Engineer: The target is an RNase H type-1 domain-containing protein.

Target sequence: MKKVTIVCDGSSLGNGKLNPRAAACAVLGHEGYWKAFAKYLGKATNQQSEIAAAEIGLLQLSEPCKVRVLSDSNYVVQTMLGKWRKKTNKDWWDRLEEAAAKHEITWEWVKGHSGHPVQEVADDIARRTAEIGKVDEEMMDEAVLELGTMEI

Starting minibinder: MIDKYELNFPELHVEKAIIRIIIRKARKGKDPSDPSFIEEIIKKARKLFKKYGLSEDSFDIIVKQVLEFLKQ

In silico complex, binder last:
């Protein structure tokens, strides 16, 4: 099985306002090379955006992989480890479970805004996608290429 | 989507991203037939290629192909 690392982050701008904007980003690494994927979610909560970020990353893999999923969301990490119950967001959890089913996954928590280069790229892409209201492929290419090759 | 081919040759998506950046910047540029503008884009792209430890010979082939594409 190929080894892949997914660093994911969600963003929900304007929670509790008239026009909330949410987005998700997953930055996928294989043998030190990175590629980003994002999705504009529209009206979604921060919790939903964090679930979607892991889902979109896992959906990009065309075959079963050995996957490390790094998220700064304890909600996602602890729930997928079976330590927290799925009280809400059932449809969002069902999609993530379906995307995860064929892979061998390790779920890892990472501290956000702590100088982790790949996490910072995921955060920036998610926030900017939410701000723009659509995916900007050029912005993502440039953000990821600034990383160079790296192992985490 | 990362397909089976890219999982076997992970540097390919970096090469593709660099090619996309060259083409996008060339097409967006206020290019009044100024060859120095294209040369600046190529210089920046070459620096990225080196940062990734990718072959200089491979870059030269890619640049030649992209320049031919842009002339059409």
């Amino acid at each position: 099985m190929k080894k892949v690392t997914i660093v994911c982050d969600g963003s929900s701008l304007g929670n509790g306002k008239l026009n909330p904007r949410a987005a998700a980003c997953a930055v996928l690494g294989h043998e030190g090379y990175w590629k980003a994927f994002a999705k504009y979610l529209g009206k979604a909560t921060n919790q939903q955006s964090e679930i979607a970020a892991a889902e979109i990353g896992l959906l990009q893999l065309s075959e079963p992989c050995k996957v490390r999923v790094l998220s700064d969301s304890n909600y996602v990490v602890q729930t997928m480890l079976g330590k927290w119950r799925k009280k809400t967001n059932k449809d969002w959890w069902d999609r993530l479970e379906e995307a995860a089913a064929k892979h061998e996954i390790t779920w890892e928590w990472v501290k956000g805004h702590s100088g982790h280069p790949v996490q910072e790229v995921a955060d920036d892409i998610a926030r900017r996608t939410a701000e723009i209201g659509k995916v900007d492929e050029e912005m993502m290419d440039e953000a990821v290429l600034e990383l160079g090759t790296m192992e985490i | 989507m990362i397909d089976k081919y890219e999982l076997n040759f992970p540097e390919l998506h970096v090469e593709k991203a660099i090619i996309r950046i060259i083409i996008r910047k060339a097409r967006k540029g206020k290019d009044p037939s100024d060859p120095s503008f294209i040369e600046e884009i190529i210089k920046k792209a070459r620096k990225l290629f080196k940062k990734y430890g990718l072959s200089e010979d491979s870059f030269d082939i890619i640049v030649k192909q992209v320049l031919e594409f842009l002339k059409q």

Analyst: All the structures and outcomes here are computational predictions of the binding interface, not measurements.

Engineer: What does mutating the binder's Ile21 to Leu do?

Analyst: It is predicted to bind far better and becomes the parent, the design that further mutations build on. In helix 1, Ile21 rests against target Asp141 and Glu142, whereas Leu keeps only Glu142. That hardly explains the gain, though the binder's N-terminal loop also rearranges its contacts, with Tyr5 gaining target Leu28 and a hydrogen bond to the His30 backbone.

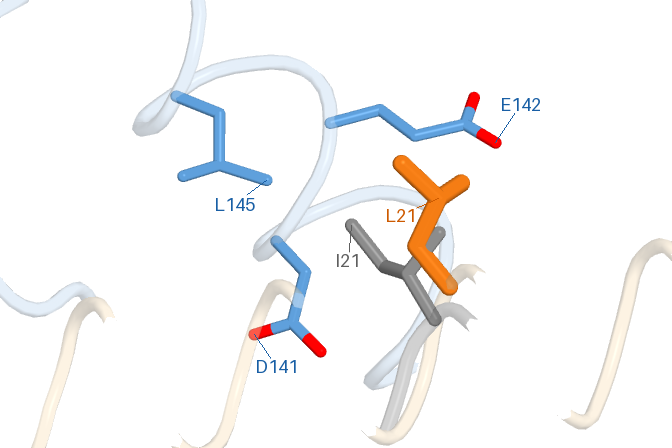
Ile21 to Leu, with the old side chain gray, the new one orange, and target Asp141, Glu142 and Leu145 blue. Here and below, any dashes link polar atoms that lie close in one sampled model; the text goes by what most predictions agree on, which may be fewer bonds.

Engineer: And Ala17 to Pro?

Analyst: That is computed to be strongly unfavorable. Ala17 sits against target Asp141 and Leu145, and with Pro no reliable pose emerges. Proline lacks a backbone amide hydrogen, so it probably disrupts helix 1.

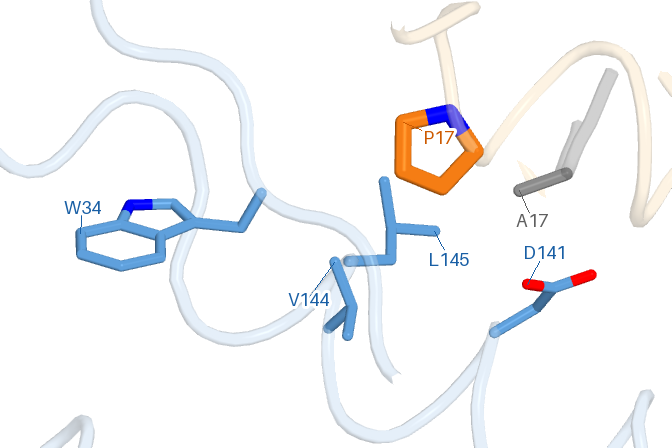
Ala17 to Pro near target Asp141, Val144 and Leu145.

Engineer: What about Ala17 to Gln?

Analyst: It underperforms badly in silico. Gln only grazes target Lys35, Asp141 and Leu145, the binder shifts, and its Tyr5 loses the newly gained contacts. There seems to be little room for a longer side chain.

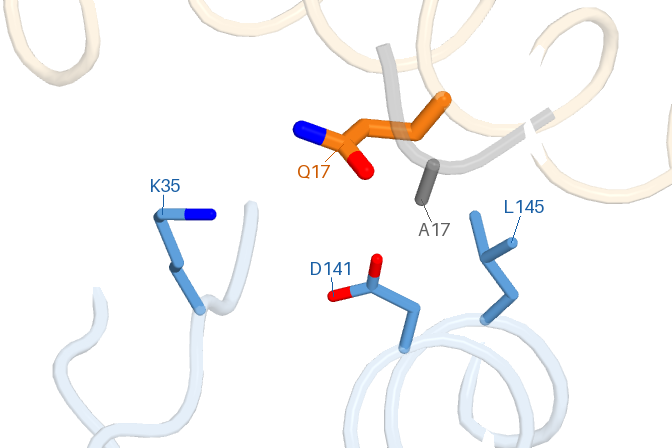
Ala17 to Gln with target Lys35, Asp141 and Leu145.

Engineer: How do Arg24 to Ile and Tyr52 to Phe fare together?

Analyst: The pair is expected to hurt greatly, and the binder cannot be placed with confidence. In the parent, Arg24 forms a salt bridge with target Glu138, while Tyr52 in helix 2 hydrogen-bonds to the target backbone at Leu145 and Gly148. Both mutations remove polar groups, but this round cannot divide the blame.

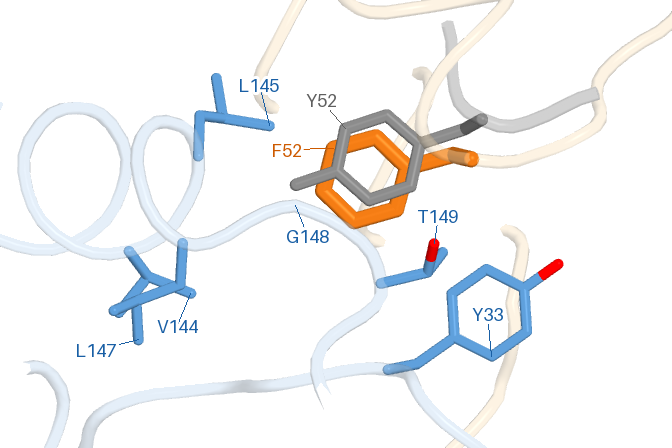
Tyr52 to Phe among target Tyr33, Leu145 and Gly148.

Engineer: Leu48 to Val?

Analyst: Predicted binding is much worse. Leu48 in helix 2 only brushes target Leu145, yet Val leaves no dependable pose. So light a contact doesn't explain this; the shorter, beta-branched residue may support the helix less well.

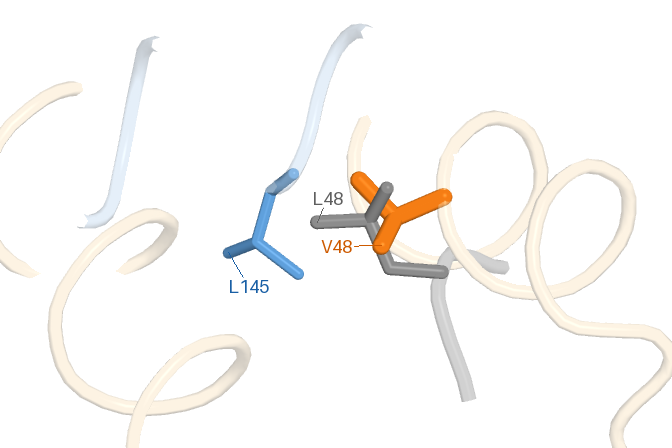
Leu48 to Val beside target Leu145.

Engineer: What happens with Tyr52 to Glu?

Analyst: It is computed to be highly unfavorable. The ring lies against target Tyr33, Leu145 and Gly148, and with Glu the placement becomes uncertain. Trading that ring for a negative charge probably suits neither this partly nonpolar patch nor the acidic target helix beside it.

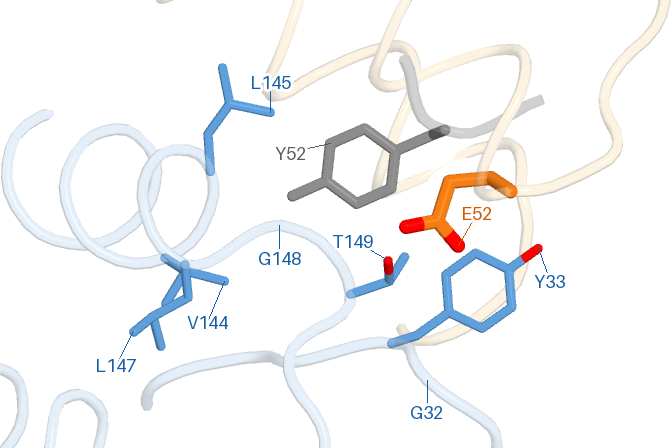
Tyr52 to Glu with target Tyr33, Leu145 and Gly148.

Engineer: And Arg24 to Met?

Analyst: In silico, it underperforms by a wide margin. The salt bridge from helix 1 to target Glu138 gives way to a glancing contact, and binder Tyr5 loses its hydrogen bond to target His30. Met is long but uncharged, which suggests that charge matters near these acids.

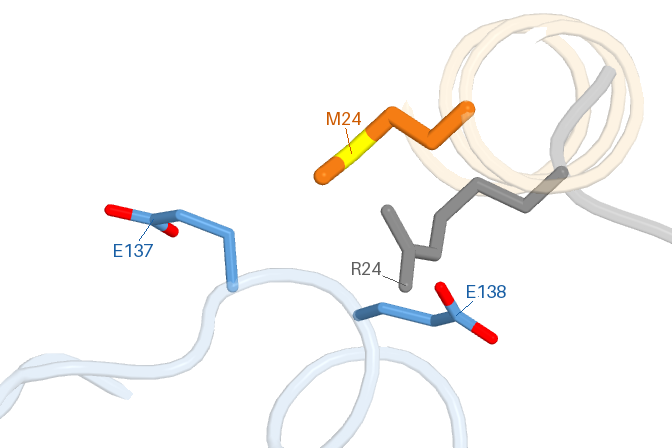
Arg24 to Met facing target Glu137 and Glu138.

Engineer: What does His13 to Glu do?

Analyst: It outperforms the parent in silico and replaces it. His13 in helix 1 leans on target Lys35, and Glu keeps that contact while adding a salt bridge, the likely source of the gain. Binder Asp3 also pairs with that lysine, although Arg24 loses its bridge to target Glu138, so that particular pairing appears dispensable.

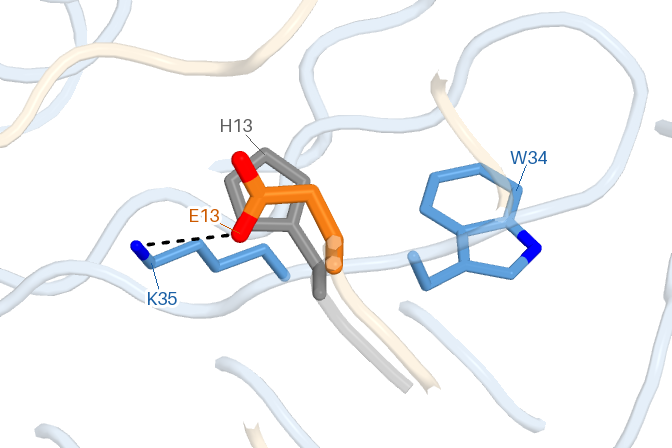
His13 to Glu beside target Trp34 and Lys35.

Engineer: How about Tyr5 to Asp?

Analyst: That is expected to hurt severely. From the N-terminal loop, Tyr5 nestles among target Leu28, His30, Lys35 and Phe37 and hydrogen-bonds to the backbone of His30 and Tyr33. Asp holds no stable contact and the binder moves, suggesting that the tyrosine anchors this loop.

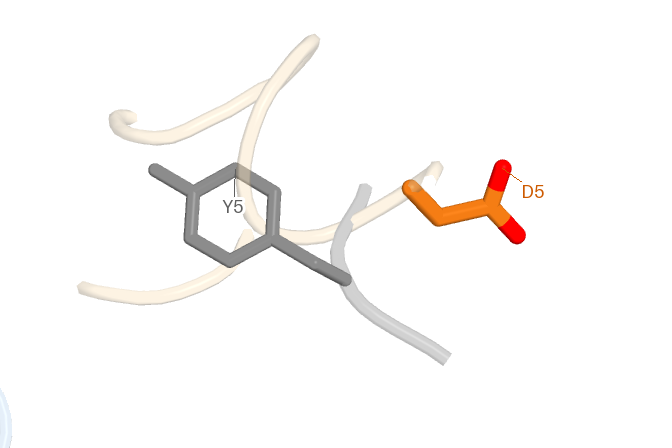
Tyr5 to Asp, with the old binder overlaid on the new pose.

Engineer: Ala17 to Ile?

Analyst: It is predicted to bind far worse. Ile touches target Asp141 and Leu145 just as Ala does, while binder Leu7 loses target Leu61. The contacts explain little, but crowding would fit the Gln result too.

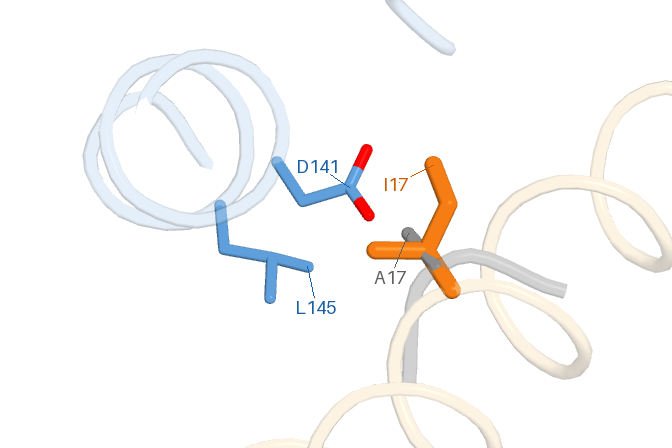
Ala17 to Ile against target Asp141 and Leu145.

Engineer: What comes of Lys16 to Glu?

Analyst: It is computed to be very unfavorable, with no trustworthy pose. Lys16 in helix 1 lies near target Lys35, so reversing its charge might have eased a repulsion, and the contacts don't account for the loss. Possibly another acid is unwelcome a turn from the binder's own Glu13.

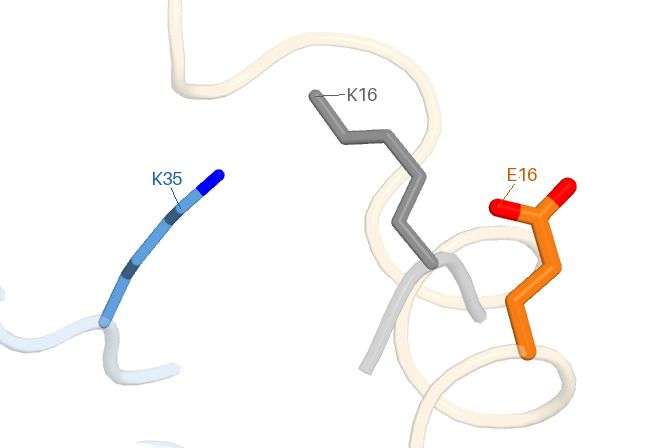
Lys16 to Glu near target Lys35.

Engineer: And Lys4 to Ser?

Analyst: Predicted binding is about the same, so the parent stays. In the loop, Lys4 touches target Gln60 and hydrogen-bonds to the Leu59 backbone. Ser instead bonds through its own backbone to target Lys35, apparently an even trade.

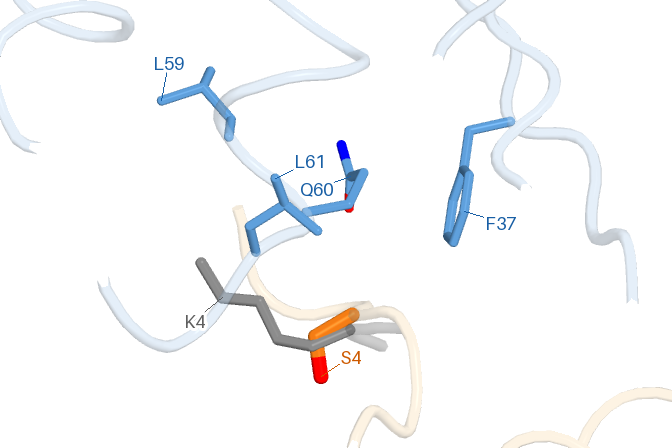
Lys4 to Ser with target Phe37, Leu59 and Gln60.

Engineer: What about its neighbour, Asp3 to Leu?

Analyst: That is computed to be roughly neutral and is not kept. The salt bridge to target Lys35 goes, and Leu merely skims target Phe37 and Gln60. Binder Glu13 may be partner enough for that lysine.

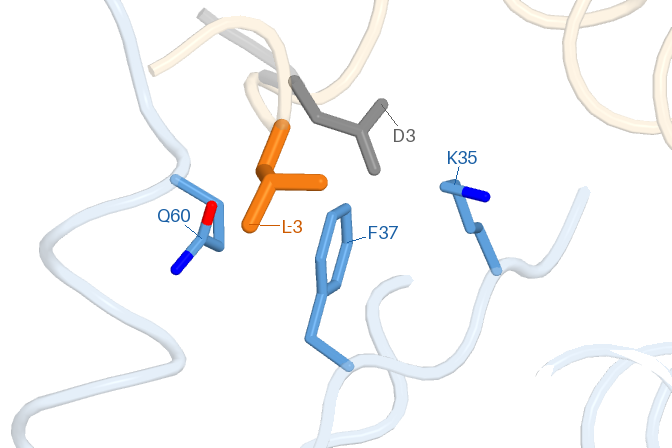
Asp3 to Leu near target Lys35, Phe37 and Gln60.

Engineer: Arg20 to Leu?

Analyst: It underperforms heavily in silico. Arg20 in helix 1 forms a salt bridge with target Asp141, and Leu yields no credible pose. The bridge probably outweighs any repulsion between the arginine and nearby target Lys35.

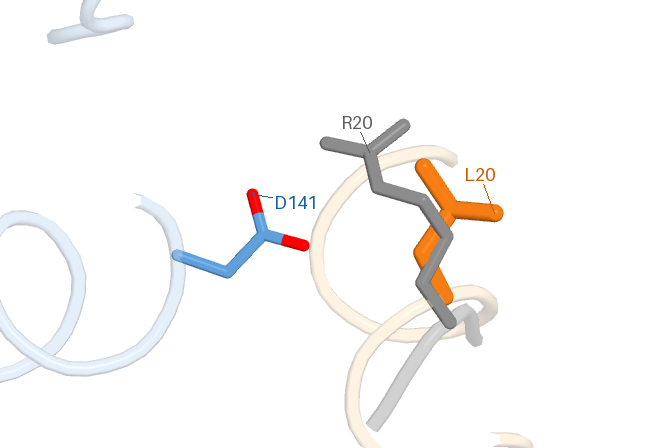
Arg20 to Leu near target Asp141, with the variant overlaid on the parent's pose.

Engineer: How does Lys4 to Ala do alongside Pro10 to Leu?

Analyst: This variant is predicted to bind much worse, and its placement is unresolved. In the parent, Lys4 contacts target Leu59 and Gln60, while Pro10, early in helix 1, fits against target His30, Glu31 and Tyr33. Since position 4 tolerates Ser, losing the proline is a plausible cause, but neither mutation is isolated.

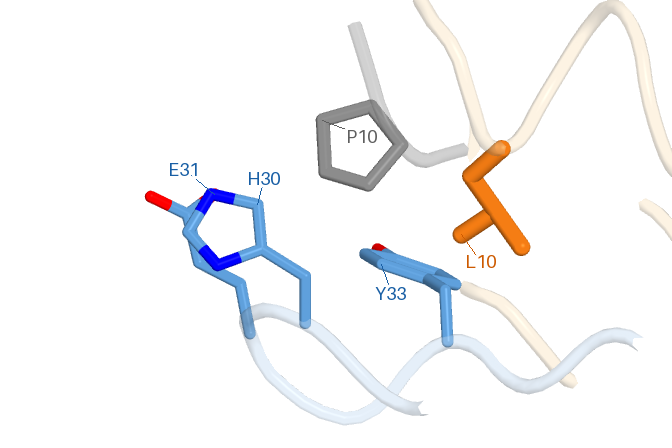
Pro10 to Leu by target His30, Glu31 and Tyr33, with the variant overlaid on the parent's pose.

Engineer: And Ile18 to Met alongside Tyr52 to His?

Analyst: Together they are expected to help, and both enter the parent. Met in helix 1 keeps Ile's contact with target Leu145. His still lies against target Leu145 and Gly148 and hydrogen-bonds to the Leu145 backbone, but gives up Tyr33, Thr149 and the bond to Gly148. Meanwhile, binder Leu21 reaches target Leu145, and target Glu146 gains contact with binder Leu48 and a salt bridge with binder Lys51. The helices may settle more snugly, though neither mutation can take the credit alone.

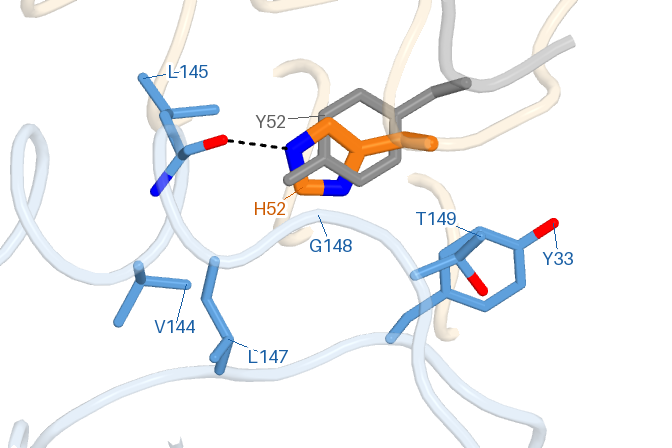
Tyr52 to His among target Tyr33, Leu145 and Gly148.

Engineer: What does Ala17 to Ile do on this parent?

Analyst: Again it is computed to be strongly unfavorable. Where Ala fits against target Asp141 and Leu145, Ile now gives no reliable pose, consistent with a tight space.

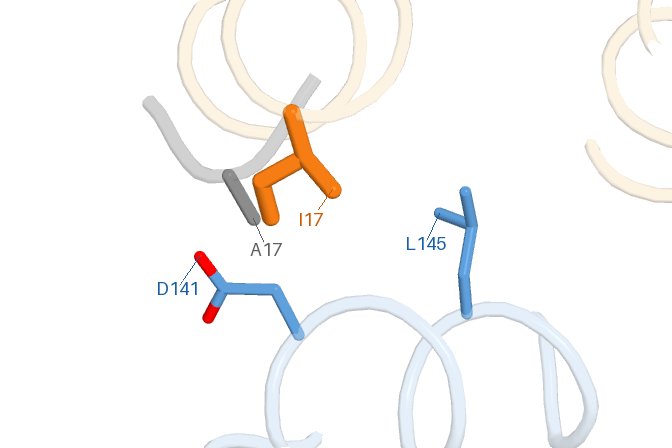
Ala17 to Ile beside target Asp141 and Leu145.

Engineer: And Ala17 to Ile combined with Leu48 to Tyr?

Analyst: The combination underperforms sharply in silico. Ile adds target Val144 to its neighbours, and Tyr keeps target Leu145 while exchanging Glu146 for Tyr33 and Gly148. However, the binder shifts, with Lys4 losing target Leu59 and Gln60, and Tyr5 losing target Leu28. Added bulk on the helices may pull the loop out of place.

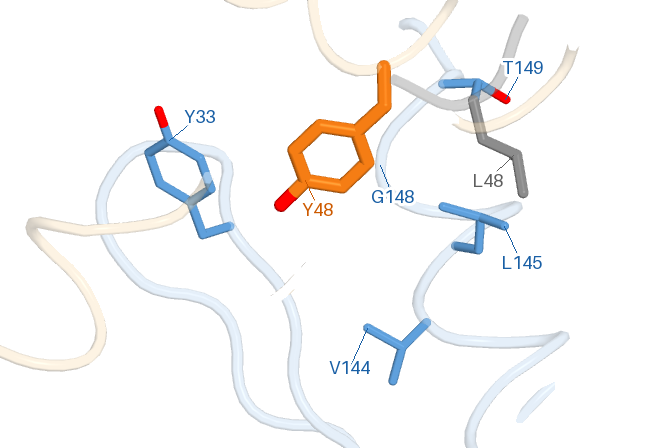
Leu48 to Tyr near target Tyr33, Leu145 and Gly148, with the old binder overlaid on the new pose.

Engineer: How about Leu7 to Tyr?

Analyst: It is expected to hurt a great deal. This loop leucine tucks among target Lys2, His30, Leu61, Glu63 and Cys65, and its backbone hydrogen-bonds to His30. Tyr leaves no convincing pose, probably because the ring is too large for the site.

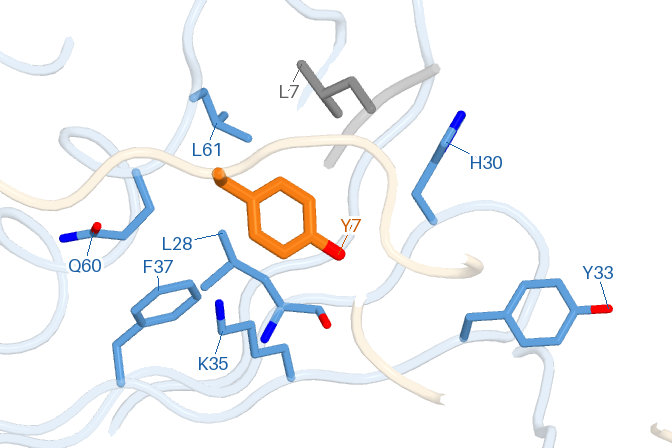
Leu7 to Tyr near target Leu28, His30 and Leu61, with the variant overlaid on the parent's pose.

Engineer: Which design comes out best overall?

Analyst: The one carrying His13 to Glu, Ile18 to Met, Ile21 to Leu and Tyr52 to His. It is predicted to bind far better than the start, with a confidently modelled interface.

Final sequence: MIDKYELNFPELEVEKAMIRLIIRKARKGKDPSDPSFIEEIIKKARKLFKKHGLSEDSFDIIVKQVLEFLKQ

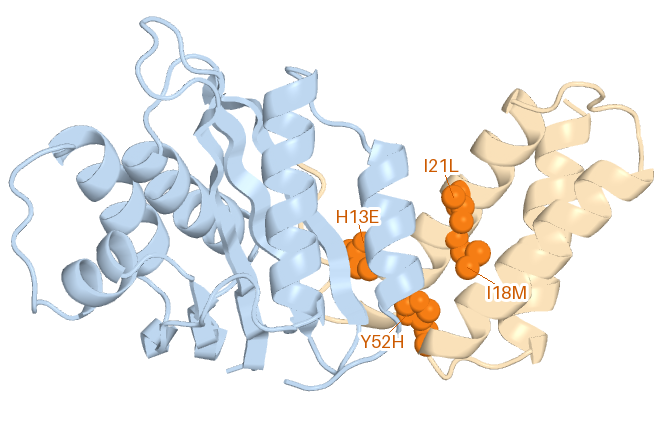
The final complex, with the target pale blue, the binder pale orange, and side chains that differ from the start as orange spheres.

Engineer: So what does this target want from a binder?

Analyst: The predictions favor a loop anchored by Tyr5, against target Leu28, His30 and Phe37, and by Leu7, near target Leu61. Binder positions 3 and 4 each tolerate a substitution.

Along helix 1 they favor complementary charges: Glu13 for target Lys35, and Arg20 and Arg24 for the target's acidic stretch of Glu137, Glu138 and Asp141. Around target Leu145 they favor a close nonpolar fit from a small Ala17 and from Met18, Leu21 and Leu48. Binder position 52 appears to need a ring that can hydrogen-bond to the target backbone, either Tyr or, alongside Met18, His.

In the binder, the predictions argue against bulk or proline at 17, acids at 5, 16 or 52, nonpolar replacements for Arg20 or Arg24, Val at 48 and Tyr at 7.